# A nanobody against a NIPSNAP domain-containing protein

The starting design was a nanobody (VHH) modelled against a NIPSNAP domain-containing protein from Sphingomonadaceae.

Target: MIVEERNYSFAPADIGPFLAIYEKEGVHIAKRVLGNLLGYFRTEIGPDLNEIVHLWGFEDLNDRAVRRQALWADPEWRAFAARCPSPVRQRNRLLMPTAWSPIR

Starting nanobody: QVQLVESGGGSVQAGGSLRLSCAASGYIDDDLTFGWFRQAPGKEREGVAALPLFSGSTYYADSVKGRFTVSLDNAKNTVYLQMNSLKPEDTALYYCAAEFMVLTGALDPEKYIYWGQGTQVTVSA

The two are predicted to dock like this:
């Protein structure tokens, strides 16, 4: 399994509305299409309190490519994305679990 | 929603250089592919260069390979097309385009749904 960590930074006025519409409309689409939500977090203490961090598991890079293409081909997802507040910055990294990781 | 605004077009003599800019805003995600396209009068829109962010690869039409370079400034969410050794046949309206998860046909304009207004490039002999 590979793990994708995604980091979204928002303007202060936008993070609340984003999380609200994601909870109501986005999360069920993302879970169905991407298949393996490992965690979804808001920064409580840190250098950027308006940052979210979410983690997704995939079998490999090909599995990630197919599933993310399917996500953006989903008309419900596109409609949801069109209504979302936009992050001011997005970053990601792909991670390999260690042998002792409980997520592996 | 992704918004794209091109700039940097103009007139130049053959052999000259221009750099086009495409400022991207809205929902910017590493799943995006950015493409540069061009359309000369009376011709179909054709792919020039593409940059899928998720792979970091670059793609070029054979007619521009070695002369044009596509790049990204992450800090500014701006895609550039550096055009060197320009020829009169490079004269066209140049467009920036974007779409999520373009896995094949990165130079195919039918794969893209977000488009800029275009910037004119004119290369005189």
């Amino acid at each position: 399994m590979i793990v994708e960590e995604r980091n979204y930074s928002f303007a202060p006025a936008d993070i609340g509305p984003f999380l609200a519409i994601y909870e109501k409309e986005g999360v069920h689409i993302a879970k169905r299409v991407l298949g393996n939500l490992l965690g979804y977090f808001r920064t409580e203490i840190g250098p950027d309190l308006n940052e979210i961090v979410h983690l997704w598991g995939f079998e490999d890079l090909n599995d990630r490519a197919v599933r993310r293409q399917a996500l953006w081909a989903d008309p419900e997802w596109r409609a949801f994305a069109a209504r979302c507040p936009s992050p001011v910055r997005q970053r990601n990294r792909l991670l390999m679990p260690t042998a002792w990781s409980p997520i592996r | 929603q992704v918004q794209l605004v091109e700039s940097g077009g103009g007139s130049v003599q053959a052999g000259g250089s221009l750099r086009l800019s495409c400022a991207a805003s809205g929902y910017i995600d590493d799943d995006l592919t950015f493409g540069w396209f061009r359309q000369a009068p009376g011709k179909e829109r054709e792919g020039v260069a593409a940059l899928p962010l998720f792979s970091g690869s670059t793609y070029y039409a054979d007619s521009v390979k070695g002369r044009f370079t596509v790049s990204l400034d992450n800090a500014k969410n701006t895609v550039y097309l550096q055009m060197n050794s320009l020829k009169p046949e490079d004269t066209a309206l140049y467009y920036c385009a974007a779409e999520f998860m373009v896995l094949t046909g990165a130079l195919d304009p039918e794969k893209y749904i977000y488009w800029g207004q275009g910037t004119q490039v004119t290369v005189s002999a």

Residues are numbered sequentially along each chain, without an antibody numbering scheme. All structures were computed, and every effect reported here reflects a predicted interface rather than a measurement.

The binder sat mainly on CDR1 and CDR3. In CDR1, D29 and D31 paired with target arginines. In CDR3, E99 paired with target R78, while M101 and L103 lay along the helix bearing A65 and Q69. Both loops met target W72. Each mutant was built on, and compared with, the best design so far, called the incumbent.

## D31N

Binder D31 formed salt bridges with target R64 and R68 and a hydrogen bond with W72. Carrying D31N, the binder was predicted to bind far worse than the incumbent. No reliable pose emerged. Asparagine keeps aspartate's size but lacks its charge, which was probably needed between the arginines.

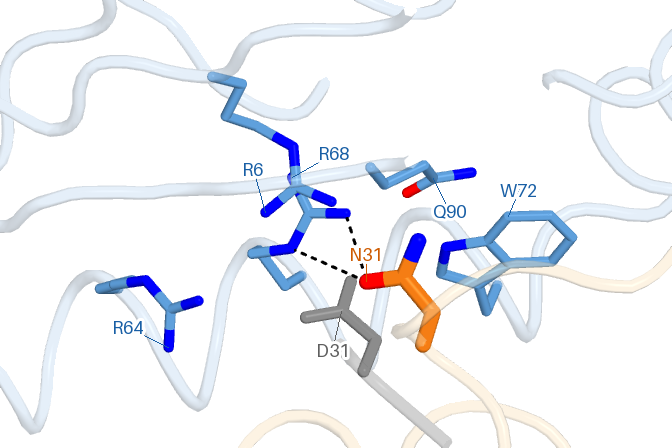
D31N near target R6, R64, R68 and W72, with the old side chain gray, the new one orange and target residues blue. Each close-up shows one of several predicted models, with close polar atoms joined by dashes; some don't hold up in repeat predictions, and the text doesn't count them.

## D31W

The same arginine-bound aspartate became tryptophan. As far as predicted binding went, D31W was highly detrimental. The mutant could not be placed with confidence. A bulky, neutral ring cannot form salt bridges and may have crowded the site.

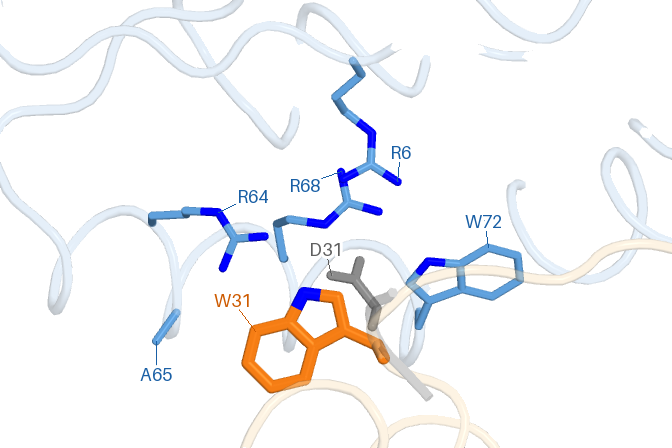
D31W near target R64, R68 and W72.

## Y27S and E99L

Binder Y27, in CDR1, rested against target W72 and hydrogen-bonded to S86 through its backbone, while E99 paired with R78. Grafting Y27S and E99L onto the incumbent loosened its modelled grip. The pose became uncertain, and the loss of either the ring or the charge could have been responsible.

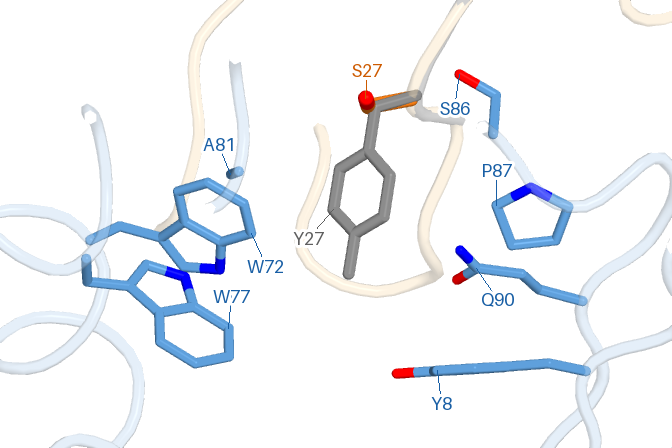
Y27S laid onto the earlier design's pose, near target W72, A81 and S86.

## L53V

Binder L53, in CDR2, had no lasting contact with the target. L53V left the nanobody a stronger predicted binder and was carried forward. The valine also stayed clear, but binder D30 gained a hydrogen bond to target N92. The smaller side chain may have let the neighboring loops settle differently.

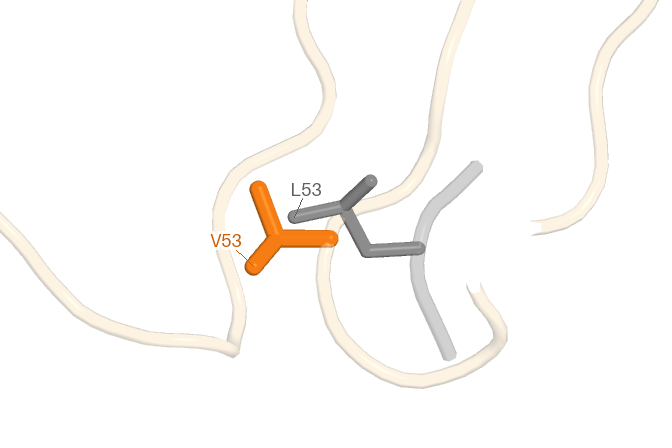
L53V, with no target residue close enough to draw.

## D29Q

In the new incumbent, D29 formed a salt bridge with target R6, touched W72 and hydrogen-bonded to Q90. The bottom line on D29Q was much poorer predicted binding. Glutamine hydrogen-bonded to Y8 and touched W72 and Q90, but the salt bridge was gone. Neutral contacts apparently could not replace it.

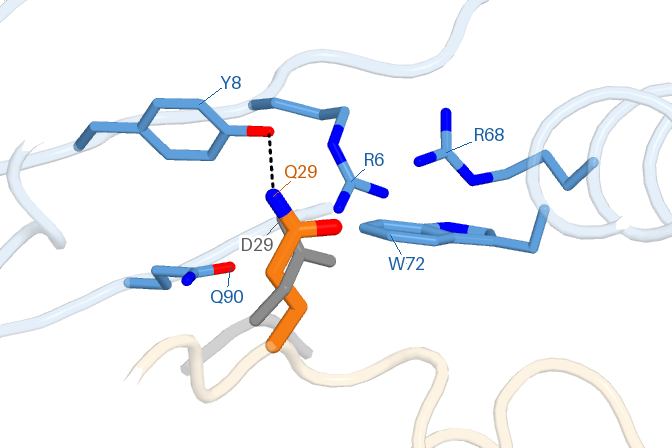
D29Q near target R6, Y8, W72 and Q90.

## D29E and D30N

Beside D29 and its bridge to target R6, binder D30 hydrogen-bonded to N92 and, through its backbone, to Q90. The computed outcome of D29E with D30N was a loss of engagement. E29 kept the bridge and N30 the bond to N92, but both hydrogen bonds to Q90 disappeared. Either mutation might have shifted the loop.

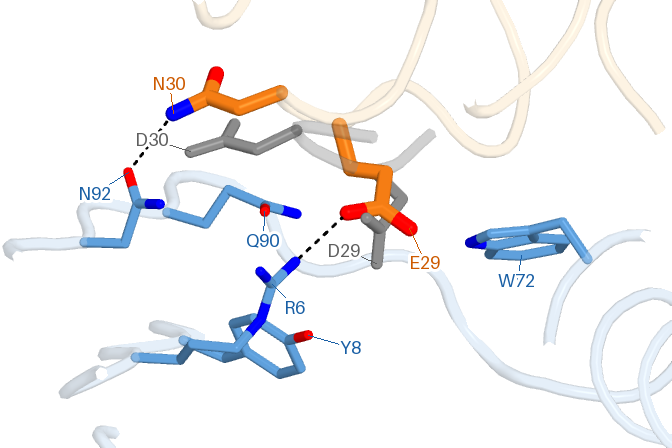
D29E and D30N near target R6, Q90 and N92.

## D31Y and F100M

Binder D31 engaged target R64, R68 and W72, and F100 in CDR3 also leaned on W72. Carrying D31Y and F100M, the binder was expected to bind far worse than the incumbent. It had no dependable pose. Earlier mutants suggested that losing D31 was enough, so methionine's effect remained unknown.

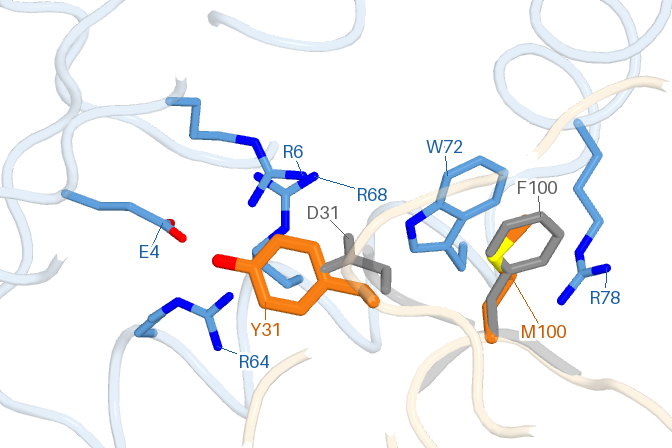
D31Y and F100M laid onto the earlier design's pose, near target R64, R68 and W72.

## Y27T and F100V

Binder Y27 lay against target W72, A81 and C84, and F100 against W72. For modelled binding, Y27T with F100V was strongly detrimental. The placement was unreliable. Both short, branched replacements probably left W72 less covered, though their shares could not be separated.

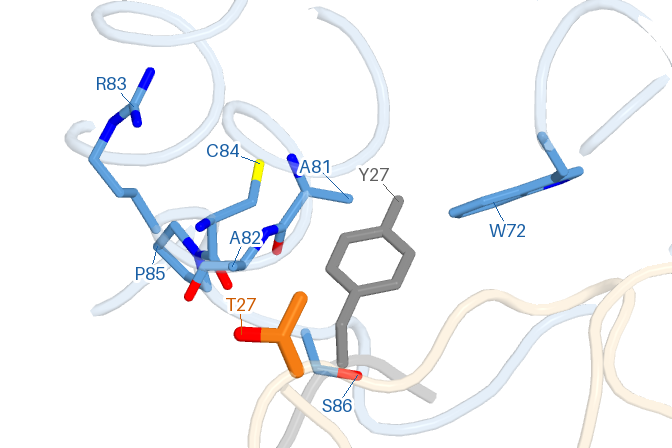
Y27T laid onto the earlier design's pose, near target W72, A81 and C84.

## I113A

Binder I113, in CDR3, only grazed target R78. Introducing I113A weakened the incumbent's predicted grip. Alanine still grazed R78, but the hydrogen bonds from binder D29 to Q90 and from D31 to W72 were lost. The isoleucine may have supported the loop arrangement indirectly.

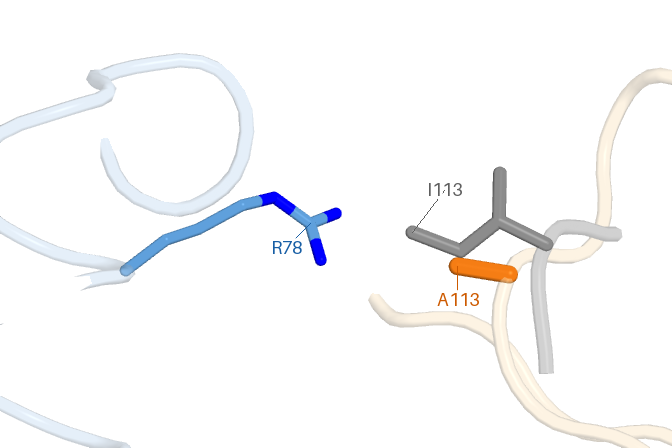
I113A near target R78.

## I28S and D29E

The backbone of binder I28 hydrogen-bonded to target S86, while D29 engaged R6, W72 and Q90. I28S with D29E left a weaker predicted binder. S28 lost the backbone bond and merely brushed P87 and Q90. E29 paired with R6 and R68 and hydrogen-bonded to Y8. Binder D30 also reached R6, but came close to the like-charged target E4. That repulsion and the lost S86 bond may have outweighed the new salt bridges.

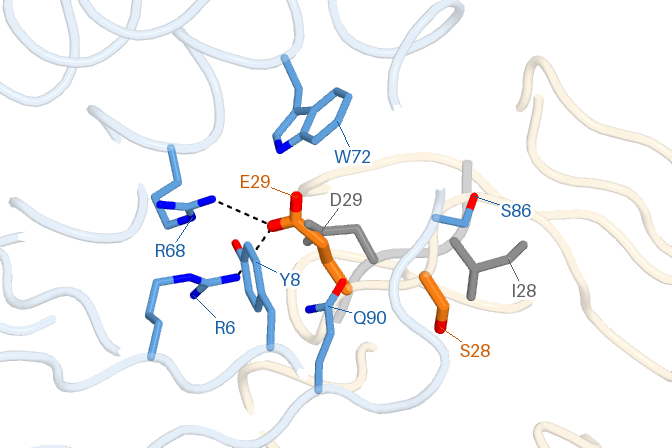
D29E and I28S near target R6, Y8, R68 and S86.

## T33V and G56R

Neither binder T33 in CDR1 nor G56 in CDR2 touched the target consistently. The bottom line on T33V with G56R was improved predicted binding, and both were kept. The new residues also made no stable contact, so the contacts explained neither the gain nor which mutation supplied it.

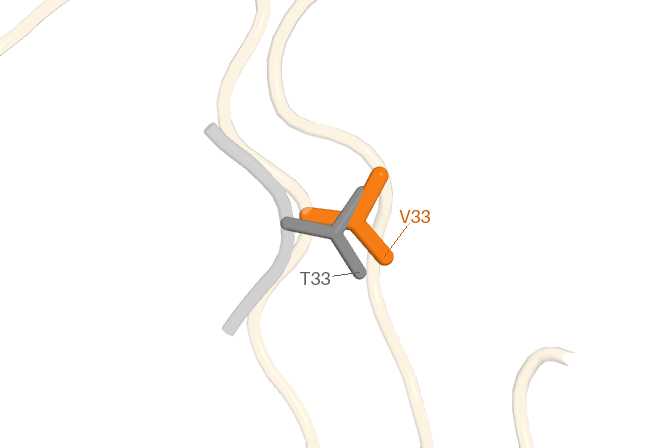
T33V, with no target residue close enough to draw.

## D31E

Binder D31 now paired with target R6 as well as R64 and R68, and still hydrogen-bonded to W72. The predicted outcome of D31E was a large loss of engagement. No trustworthy pose was found. Glutamate keeps the charge but is one methylene longer, suggesting that this site needed aspartate's short reach as well as its charge.

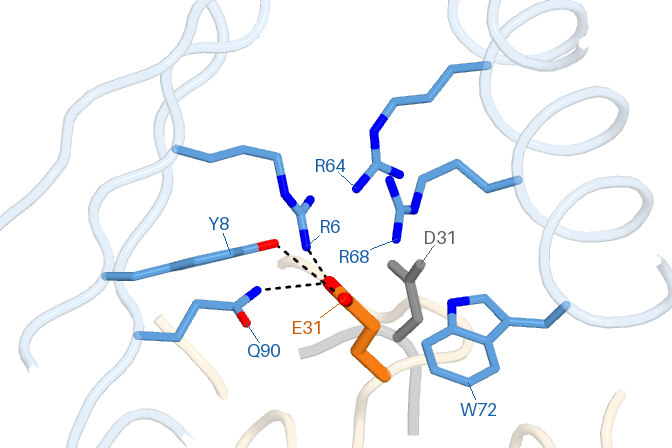
D31E near target R6, R64, R68 and W72.

## F100Y and L103I

In CDR3, F100 rested against target W72, and L103 against A65 and Q69. Carrying F100Y and L103I, the binder was predicted to bind better, and this mutant became the incumbent. Both residues kept their partners. Preserving the aromatic and aliphatic character while adjusting shape may have refined the fit, but neither mutation was tested alone.

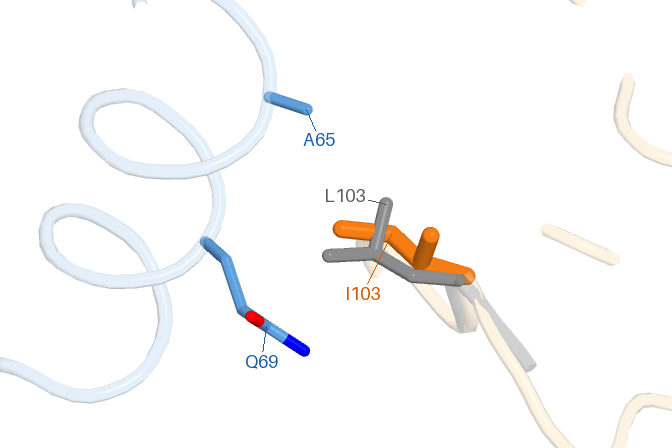
L103I near target A65 and Q69.

## F54L and Y100R

Binder F54, in CDR2, lay against target R64, N92, R93 and L94, while Y100 met W72. In terms of expected binding, F54L with Y100R was very detrimental. The pose was unresolved. The pair removed aromatic rings and added positive charge facing an arginine-rich surface, and either could have hurt.

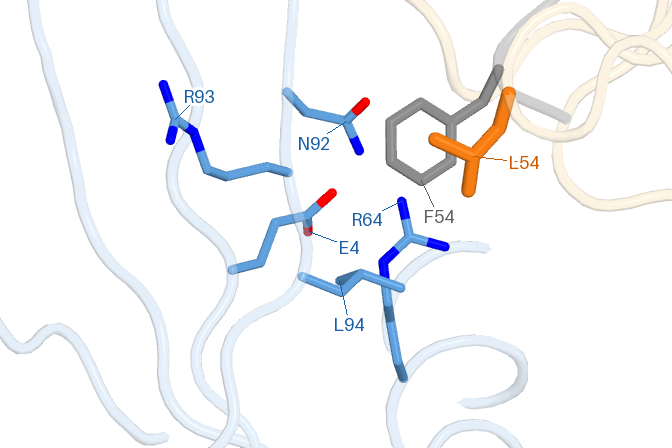
F54L near target R64, N92, R93 and L94.

## Y114D

Binder Y114, at the end of CDR3, hydrogen-bonded to target R78. Grafting Y114D onto the incumbent greatly loosened its computed grip. The mutant had no credible placement. Although aspartate can pair with arginine, it may have been too short here, or the tyrosine ring may have supported CDR3.

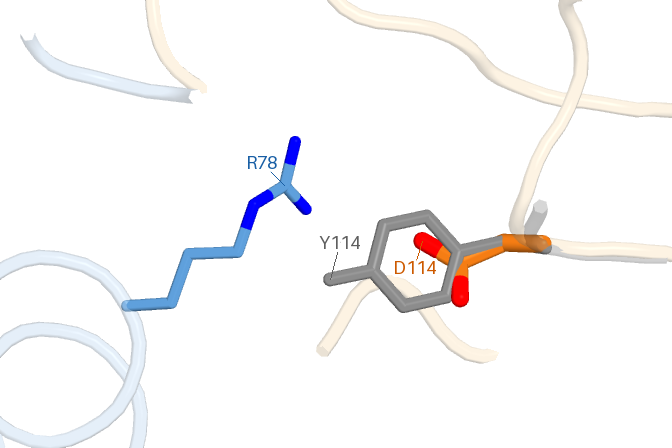
Y114D laid onto the earlier design's pose, near target R78.

## Y27H

Binder Y27 was nestled among target W72, A81 and the loop from C84 to P87. Y27H left the nanobody a weaker predicted binder. Histidine kept W72 and A81 and hydrogen-bonded to S86, but lost the rest of the loop, and binder I28 lost its backbone bond to S86. The smaller, more polar ring probably filled this site less well.

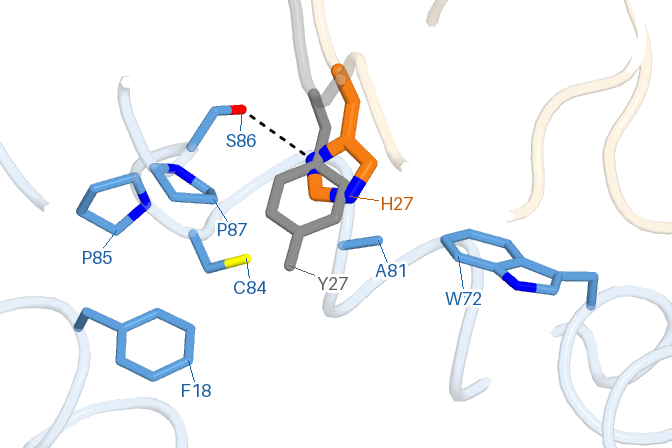
Y27H near target W72, A81 and C84 through P87.

## The final design

The best design carried T33V, L53V, G56R, F100Y and L103I. It was predicted to bind far better than the start, with moderate confidence in its modelled interface.

Final nanobody: QVQLVESGGGSVQAGGSLRLSCAASGYIDDDLVFGWFRQAPGKEREGVAALPVFSRSTYYADSVKGRFTVSLDNAKNTVYLQMNSLKPEDTALYYCAAEYMVITGALDPEKYIYWGQGTQVTVSA

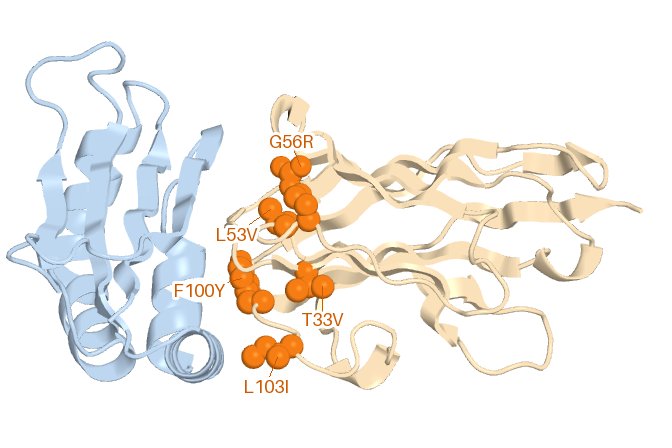
The final complex, with the target pale blue, the binder pale orange and side chains differing from the start as orange spheres.

## What the predictions favored

The predictions favored short acidic side chains in CDR1 facing target R6, R64 and R68. Binder D31 tolerated none of the replacements tried, even glutamate. Aspartate also fared best at position 29, although glutamate there was only tested alongside other mutations.

Aromatic residues were favored around target W72: tyrosine at binder position 27, reaching the C84–P87 loop, and tyrosine or phenylalanine at 100. Y114 and E99 held target R78, F54 covered the strand from N92 to L94, and the hydrophobic M101 and I103 lay along the A65–Q69 helix. Of this last group, only Y114 was probed alone.

The models argued against neutralizing or lengthening the CDR1 aspartates, shrinking Y27 or I113, and assuming that any acid near an arginine would help. Gains came from mutations away from direct contact and from a conservative pair in CDR3, all of which left the acidic and aromatic core in place.